Side-chain substitutions in a minibinder against a NIPSNAP protein

A tyrosine on a strand of the target, a NIPSNAP protein from Roseobacteraceae, offered a binder a ring to pack against, a hydroxyl group and an accessible stretch of backbone. Nonpolar side chains lay beside it, and the neighbouring helices carried both acidic and basic residues.

Target sequence: MMILEIRHYTLKPGRREAFVEFFEKHNRAALRDAGMLVFGPLRDLENPDKVHWMRAFSSLEERDRIKDSFYGEAVWNDQIEPIAMPMIAHYEAELVETTSGFESFDCSKSL

Starting binder sequence: SRRERVLARLQRRFRHFLARIGAEVSEADLQDFYPLLADLFDAYARRDMSPEEARRHRRRAERLGHQFFGDDEELREAFANFILGVEMILD

A model of the two together, with the target as the first chain:
């Protein structure tokens, strides 16, 4: 069982694709380097300003440890926050626990 | 405690933010701001923040932006971005 954050961002008008590009090129790698399992970014098909993404942790305690370390580091403070925050208008997030079968999902395989 | 460490880090980030934009705030302003940081930490730690509670925190942050920076729209926007970053850290 893992702890999953499901995050829903509404970008400022006209900023979604710039945010997606930044996330793909910089933010996702930094999150993964910090020890997070990351899925996304995902474009909302109904609202052109919205993006979704997820990150997973092995436990609530590990989530606290990894997030405290990551948000205290120069990569967040100097490289991610100053670029990403101005693009975001609003966000929502859910904190959930996975059920069985989550770990078997493999995005590389055809349906 | 984790609460103490995280809040101390957020306070340092605010001081660095002020230095970066070339601004100062009074000690009274800090006494109004630091309780907002603590309330945000506690609200996110509870994981039960209602939409109404979230709006109250947002309005409180907006009032502080006007208190600190007055009519300077650019500085108020920078402060709003800083607050969003705080929420990203806490949530």
């Amino acid at each position: 069982m893992m702890i999953l954050e499901i995050r829903h961002y509404t970008l400022k008008p006209g900023r979604r694709e710039a945010f997606v590009e930044f996330f793909e090129k910089h933010n996702r790698a930094a999150l993964r380097d910090a020890g997070m399992l990351v899925f996304g970014p995902l474009r909302d098909l109904e609202n052109p300003d919205k993006v979704h993404w997820m990150r997973a942790f092995s436990s609530l305690e590990e989530r606290d440890r990894i997030k405290d370390s990551f948000y205290g580091e120069a990569v967040w403070n100097d490289q991610i926050e100053p670029i990403a925050m101005p693009m975001i208008a609003h966000y929502e997030a859910e904190l959930v626990e996975t059920t069985s079968g989550f770990e078997s999902f493999d995005c590389s395989k055809s349906l | 405690s984790r609460r103490e460490r995280v809040l101390a880090r957020l306070q340092r980030r605010f001081r660095h933010f002020l230095a970066r934009i070339g601004a100062e705030v009074s000690e009274a302003d800090l006494q109004d701001f630091y309780p907002l940081l603590a309330d945000l930490f506690d609200a996110y730690a509870r994981r039960d923040m209602s939409p109404e509670e979230a709006r109250r925190h947002r309005r409180r942050a907006e009032r502080l932006g006007h208190q600190f920076f007055g009519d300077d729209e650019e500085l108020r926007e920078a402060f709003a971005n800083f607050i969003l970053g705080v929420e990203m850290i806490l949530d």

The 91-residue binder met this tyrosine, target Tyr91, with its fourth helix and C-terminus, while its first helix ran past target Asp64, Asp68, Gly72 and Asn77. All structures and changes in binding came from computation, not from measurement. Each round altered the best design so far, called the template, and was judged against it.

Round 1. The binder's last residue was changed from aspartate 91 to leucine. The aspartate had packed against and hydrogen-bonded to target Tyr91, while making backbone hydrogen bonds with target Arg7 and Lys67. Predicted binding was weaker, and the template was kept. Leucine lay against target Tyr91 and Ala93, with backbone bonding shifted from Arg7 to Arg63. Nonpolar contact probably could not repay the lost hydrogen bond to the tyrosine.

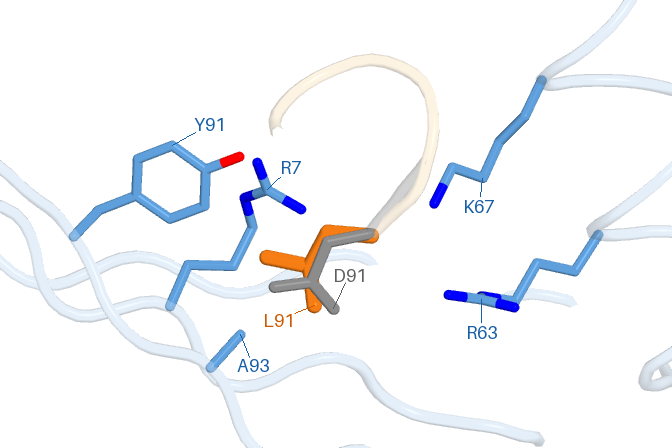
Binder aspartate 91 to leucine is shown with the old side chain in gray, the new in orange, and target Arg7, Arg63, Lys67, Tyr91 and Ala93 in blue. Here and below, any dashes link polar atoms that lie close in one sampled model; the text goes by what most predictions agree on, which may be fewer bonds.

Round 2. In the binder's first helix, arginine 9 to proline replaced a side chain that had rested on target Gly72. Predicted binding was about the same, so arginine stayed. Proline made no lasting contact with the target. Binder Val6 gained packing on target Asp68 while the fourth helix lost some on target Trp76 and Met85, and such shifts may have cancelled out.

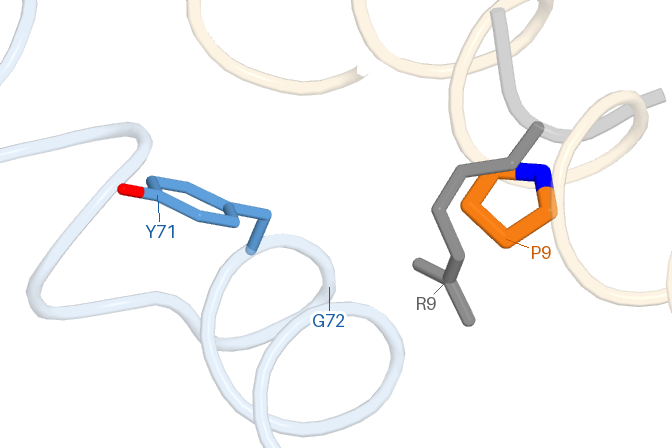
Binder arginine 9 to proline appears beside target Tyr71 and Gly72.

Round 3. Glycine 85 to leucine added a side chain where the binder's fourth helix had only grazed target Trp76, Glu81 and Met85. The substitution was expected to hurt and was dropped. Leucine packed against those same residues, but binder Arg9, Arg47 and Asn81 lost packing, even as Arg13 and Arg20 gained contacts. The extra bulk may have changed how the binder sat.

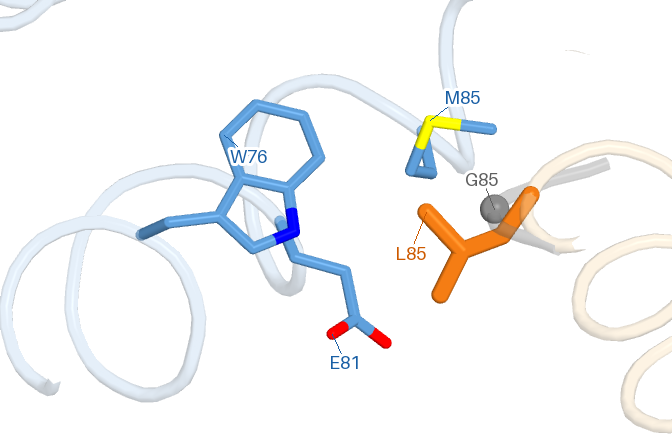
Binder glycine 85 to leucine is drawn with target Trp76, Glu81 and Met85.

Round 4. The binder received leucine 84 to valine and methionine 88 to arginine together. The leucine had touched target Met85, Ile88 and Tyr91, and the methionine target Tyr9, Trp76, Met85 and Tyr91. Predicted binding was far weaker, and neither was kept. The complex could not be modelled reliably, leaving no contacts to interpret. Placing a charge among nonpolar residues near target Arg7 was plausibly costly, but this round could not apportion the blame.

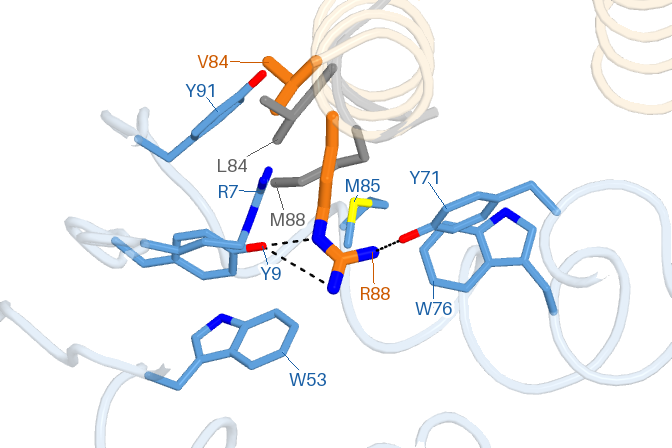
Binder leucine 84 to valine and methionine 88 to arginine appear among target residues including Arg7, Tyr9, Trp76, Met85 and Tyr91.

Round 5. Isoleucine 89 to leucine moved a branch in a fourth-helix binder side chain that had leaned on target Tyr71. This was predicted to impair binding, and isoleucine remained. Leucine still reached that tyrosine, but neighbouring binder Met88 lost contact with target Trp76. With size unchanged, side-chain shape seemed to matter for the local fit.

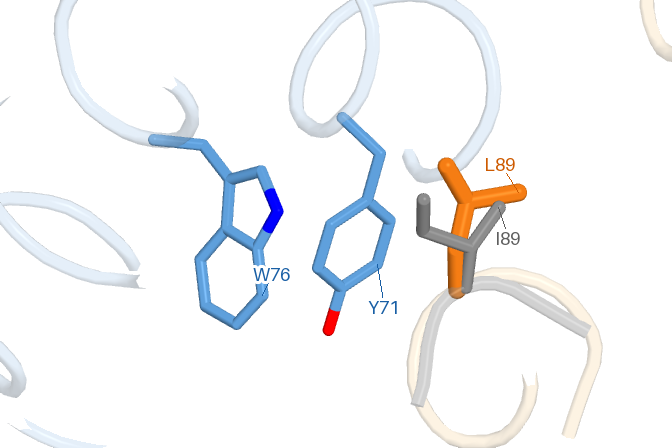
Binder isoleucine 89 to leucine is shown near target Tyr71 and Trp76.

Round 6. Arginine 2 to lysine was paired with leucine 84 to glycine. The binder's arginine had packed and formed salt bridges with target Asp64 and Asp68, and its leucine had covered target Met85, Ile88 and Tyr91. The variant was expected to be a weaker binder and was set aside. Lysine bridged only to target Asp64, binder Arg9 took up target Asp68, and glycine merely brushed target Met85. Either substitution could have contributed.

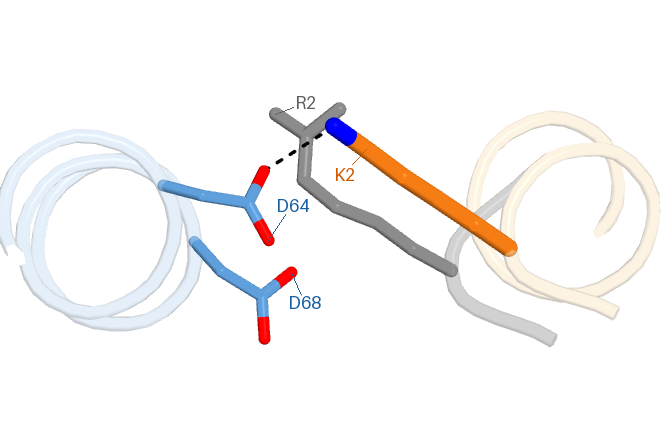
Binder arginine 2 to lysine is drawn with target Asp64 and Asp68.

Round 7. Leucine 84 to glycine was then made alone, removing the binder side chain that lay across target Met85, Ile88 and Tyr91. Predicted binding was weaker, so leucine stayed. Glycine scarcely reached target Met85 and Tyr91, and packing elsewhere on target Gly72 and Trp76 disappeared. Lost nonpolar contact was the likely cause, perhaps compounded by glycine's tendency to loosen a helix.

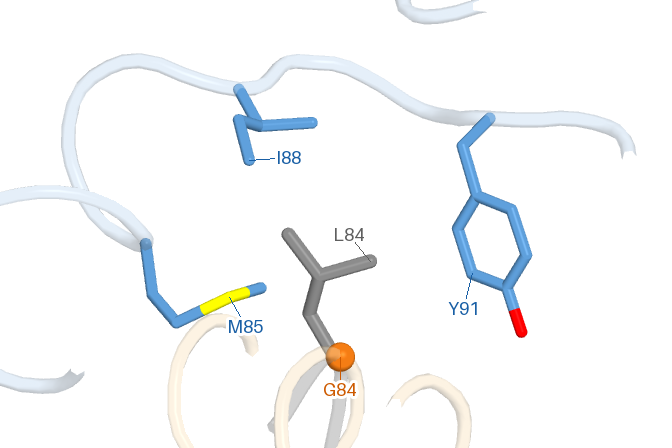
Binder leucine 84 to glycine appears with target Met85, Ile88 and Tyr91.

Round 8. Arginine 9 to methionine altered the binder residue resting on target Gly72. It was predicted to improve binding and entered the template. Methionine packed on target Tyr71 as well as Gly72, and binder Tyr44 gained a hydrogen bond to target Tyr91, although some fourth-helix packing was lost. A flexible, uncharged chain probably suited this surface of aromatic ring and bare backbone.

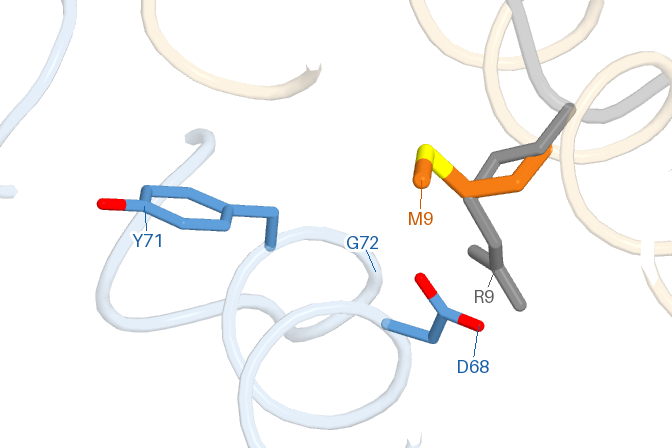
Binder arginine 9 to methionine is shown with target Asp68, Tyr71 and Gly72.

Round 9. Asparagine 81 to alanine shortened a fourth-helix binder residue that now only skimmed target Lys12, Met85 and Pro86. The substitution was expected to hurt and was not retained. Alanine kept a faint contact with target Met85, and the salt bridge from binder Glu77 to target Lys12 vanished. The asparagine may have helped to position that pair.

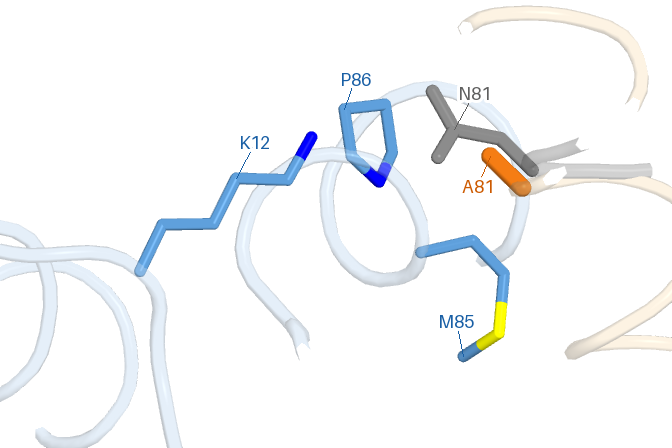
Binder asparagine 81 to alanine is drawn beside target Lys12, Met85 and Pro86.

Round 10. Glutamate 87 to asparagine came with methionine 88 to isoleucine. The binder's glutamate had made packing contact and a backbone hydrogen bond with target Tyr91. Its methionine had a backbone bond to target Arg7 and touched target Tyr9, Met85, Ile88 and Tyr91. Predicted binding was stronger, and both substitutions were carried forward. Asparagine preserved the glutamate's contacts, while isoleucine kept the backbone bond but packed only on target Met85 and Tyr91. Binder Leu84 regained target Met85. These contacts did not clearly explain the gain, and neither substitution could be credited alone.

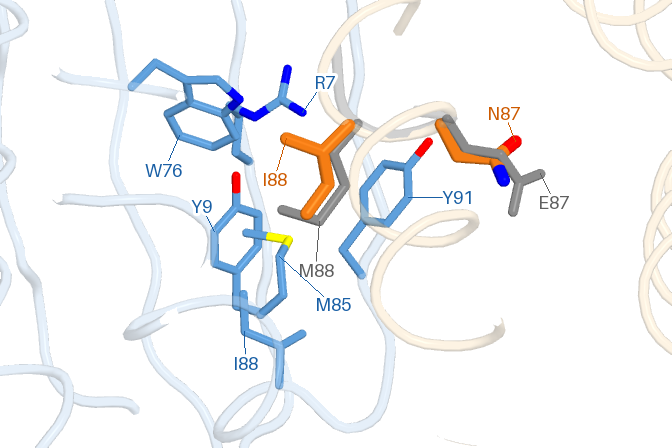
Binder glutamate 87 to asparagine and methionine 88 to isoleucine appear with target Arg7, Tyr9, Trp76, Met85, Ile88 and Tyr91.

Round 11. Arginine 2 to asparagine replaced the binder's salt-bridge partner for target Asp64 and Asp68. The result was expected to be a much weaker binder and was discarded. Asparagine held no stable contact with the target. Being short and neutral, it presumably could not secure the start of the first helix to this acidic patch.

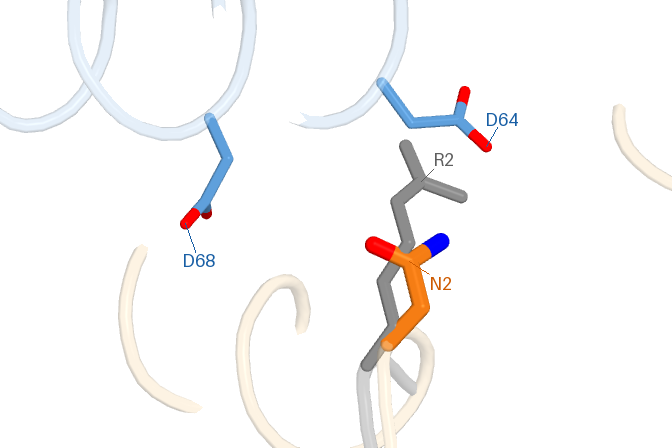
Binder arginine 2 to asparagine is shown with target Asp64 and Asp68.

Round 12. Glycine 85 to leucine was tried on the updated template, where the binder's glycine lay lightly against target Glu81 and Met85. It was predicted to impair binding, and glycine was retained. Leucine packed on both, but binder Met9 left target Tyr71 and Gly72, and the salt bridge to target Lys12 broke. As in round 3, local packing seemed to come at the expense of contacts farther away.

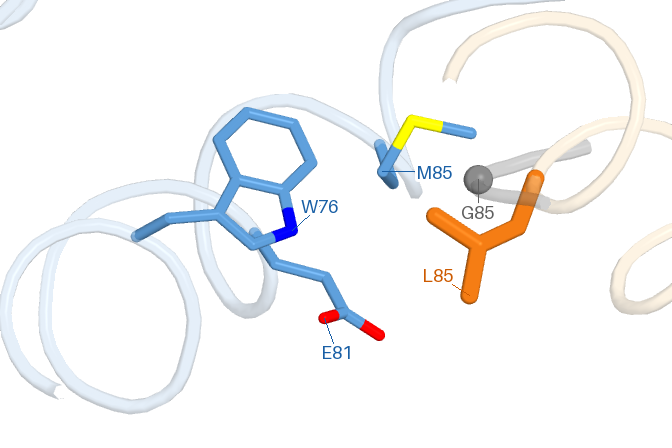
Binder glycine 85 to leucine appears near target Trp76, Glu81 and Met85.

Round 13. In a binder loop, arginine 47 to lysine changed a residue in marginal contact with target Leu95. Predicted binding was essentially unchanged, and the template stood. Lysine packed against that leucine with no other contacts altered, suggesting that either long, basic side chain served at this spot.

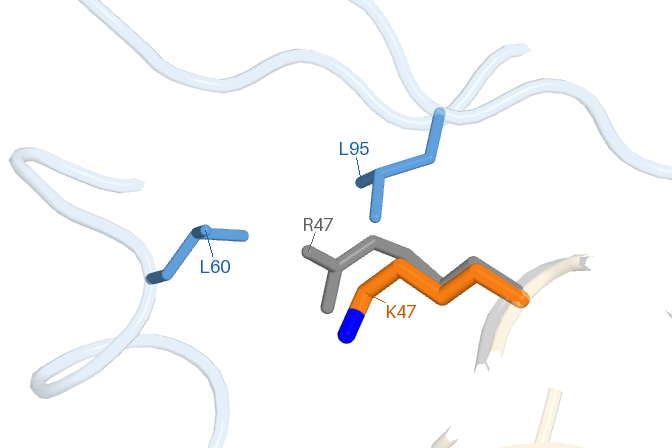
Binder arginine 47 to lysine is drawn with target Leu60 and Leu95.

Round 14. Leucine 84 to valine, this time alone, trimmed the binder side chain spanning target Met85, Ile88 and Tyr91. It was expected to hurt and was rejected. Valine reached only target Ile88, and a new hydrogen bond from binder Asn81 to target Lys12 evidently did not compensate. Together with the glycine variant, this suggested that the patch called for leucine's reach.

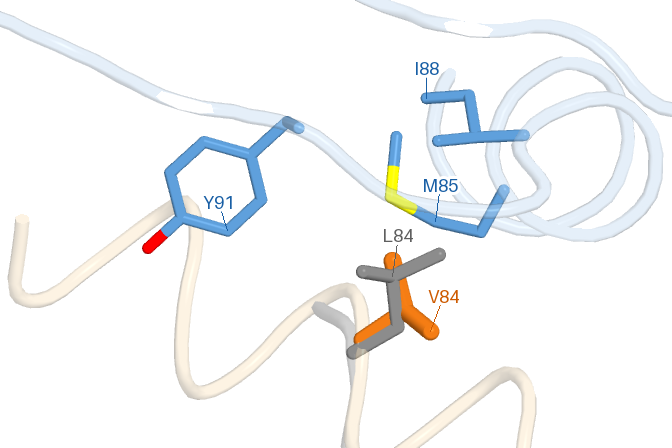
Binder leucine 84 to valine is shown against target Met85, Ile88 and Tyr91.

Round 15. Aspartate 91 to glycine removed the binder's last side chain. The aspartate had packed on and hydrogen-bonded to target Tyr91, with backbone bonds to target Arg7 and Arg63. Predicted binding was weaker, so it stayed. Glycine made only backbone bonds, to target Arg63 and Lys67, and binder Tyr44, Leu84 and Asn87 each lost an interaction with target Tyr91. The aspartate appeared to help organize the contacts around that ring.

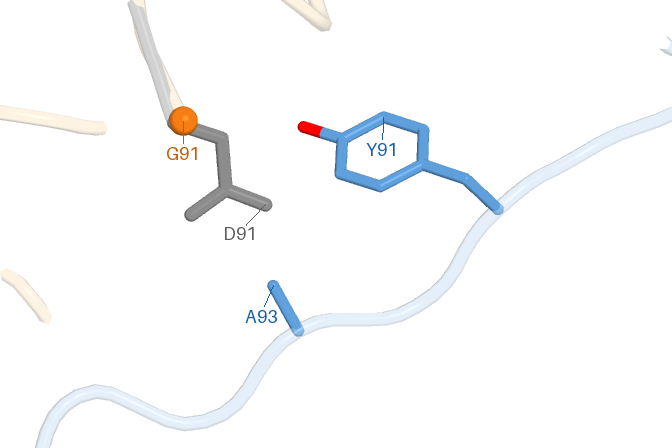
Binder aspartate 91 to glycine appears beside target Tyr91 and Ala93.

Round 16. Arginine 13 to asparagine changed a first-helix binder residue that had packed on and hydrogen-bonded to target Asn77 and formed a salt bridge with target Glu81. The substitution was expected to help and joined the template. Asparagine kept the contacts with target Asn77 and added a hydrogen bond to the backbone of target Tyr71, while binder Arg20 took over the salt bridge. The shorter amide probably fitted closer to the target without leaving the glutamate unpaired.

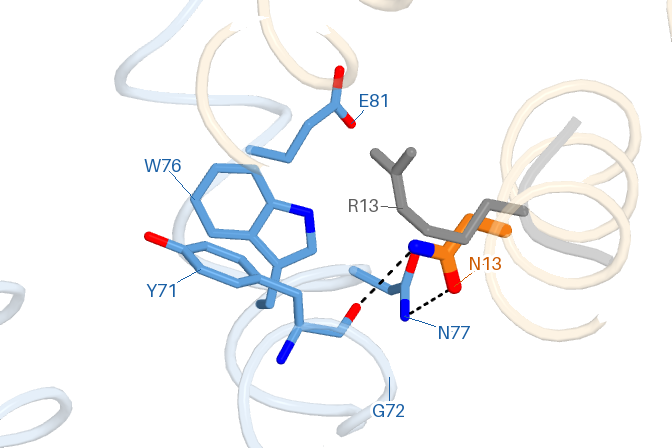
Binder arginine 13 to asparagine is drawn with target Tyr71, Gly72, Trp76, Asn77 and Glu81.

Round 17. Isoleucine 21 to glutamine altered a position in the binder's first helix that had no persistent target contact. It was predicted to make little difference to binding and was not adopted. Glutamine also stayed clear of the target, which probably explained the tolerance. New contacts from binder His16 to target Asn77 and Asp78 brought no evident benefit.

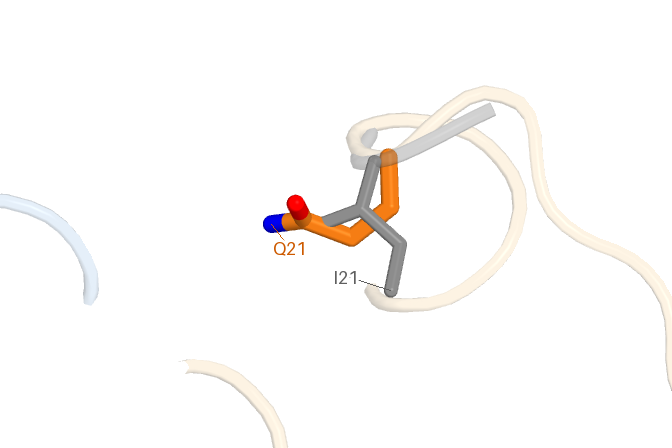
Binder isoleucine 21 to glutamine is shown with no target residue near enough to draw.

Round 18. Asparagine 13 to methionine was combined with isoleucine 89 to phenylalanine. The binder's asparagine had hydrogen-bonded to target Asn77 and the backbone of target Tyr71, and its isoleucine had rested on target Tyr71 and Trp76. The pair was predicted to impair binding and was dropped. Methionine made only glancing contacts. Phenylalanine lay against target Lys67, Asp68 and Tyr71, adding a backbone bond to Lys67 but leaving Trp76, while binder Val6, Met9 and Arg47 lost packing. Missing hydrogen bonds, crowding by the ring or both may have been responsible.

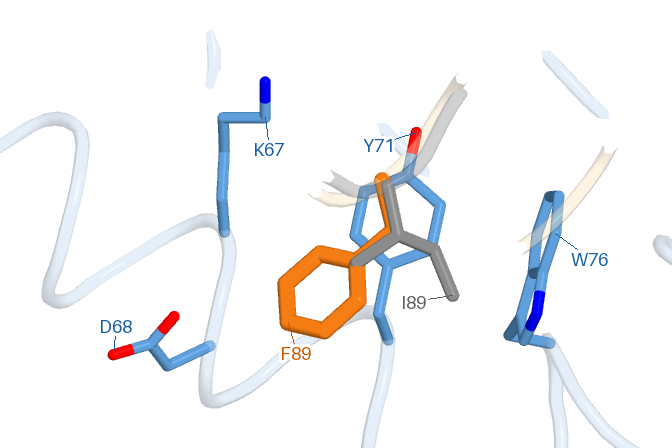
Binder isoleucine 89 to phenylalanine appears with target Lys67, Asp68, Tyr71 and Trp76.

Round 19. Isoleucine 88 to tryptophan enlarged a binder residue that had touched target Met85 and Tyr91 and made a backbone bond with target Arg7. The variant was expected to be a weaker binder, and isoleucine remained. Tryptophan hydrogen-bonded to target Tyr9 and packed on target Tyr9, Trp76, Met85 and Ile88. However, it traded packing on target Tyr91 for a backbone bond, and binder Tyr44 lost its hydrogen bond to that tyrosine. The large ring may have disturbed more than it added.

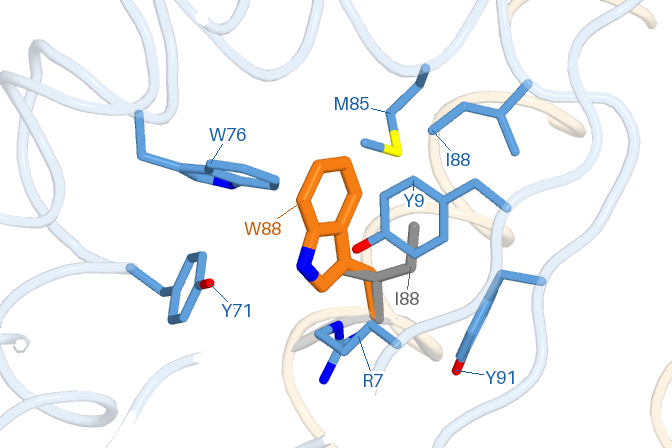
Binder isoleucine 88 to tryptophan is shown among target residues including Arg7, Tyr9, Trp76, Met85, Ile88 and Tyr91.

The best design overall was the template from round 16. It carried arginine 9 to methionine, arginine 13 to asparagine, glutamate 87 to asparagine and methionine 88 to isoleucine. Its predicted binding was far stronger than that of the starting binder, and its interface was modelled with confidence.

Final binder sequence: SRRERVLAMLQRNFRHFLARIGAEVSEADLQDFYPLLADLFDAYARRDMSPEEARRHRRRAERLGHQFFGDDEELREAFANFILGVNIILD

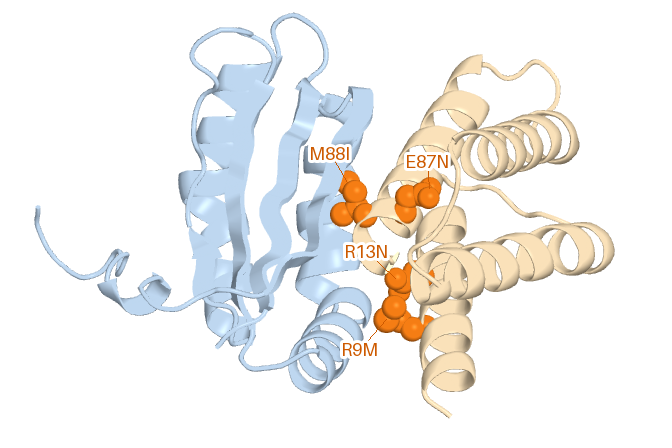
The whole final complex is shown with the target in pale blue, the binder in pale orange and the side chains that differ from the start as orange spheres.

On the binder's first helix, the predictions favored arginine at position 2 to pair with target Asp64 and Asp68, methionine at 9 to lie on target Tyr71 and Gly72, and a short amide at 13 to hydrogen-bond with target Asn77 and nearby backbone. Binder Arg20 could then engage target Glu81.

At the binder's other end, they favored asparagine at 81, a full-length leucine at 84 across target Met85, Ile88 and Tyr91, and glycine at 85. They also favored asparagine at 87 with isoleucine at 88, tested only as a pair, isoleucine at 89 against target Tyr71 and Trp76, and aspartate at 91 to hydrogen-bond with target Tyr91. Binder positions 21 and 47 tolerated the substitutions tried.

The predictions argued against removing the binder's charge at 2, shortening 81 or 84, replacing the terminal aspartate with leucine or glycine, adding bulk at 85 or 88, and probably placing a positive charge at 88. They favored side chains that fitted their own patch while leaving both helices seated, since larger ones repeatedly gained contacts nearby and lost others elsewhere.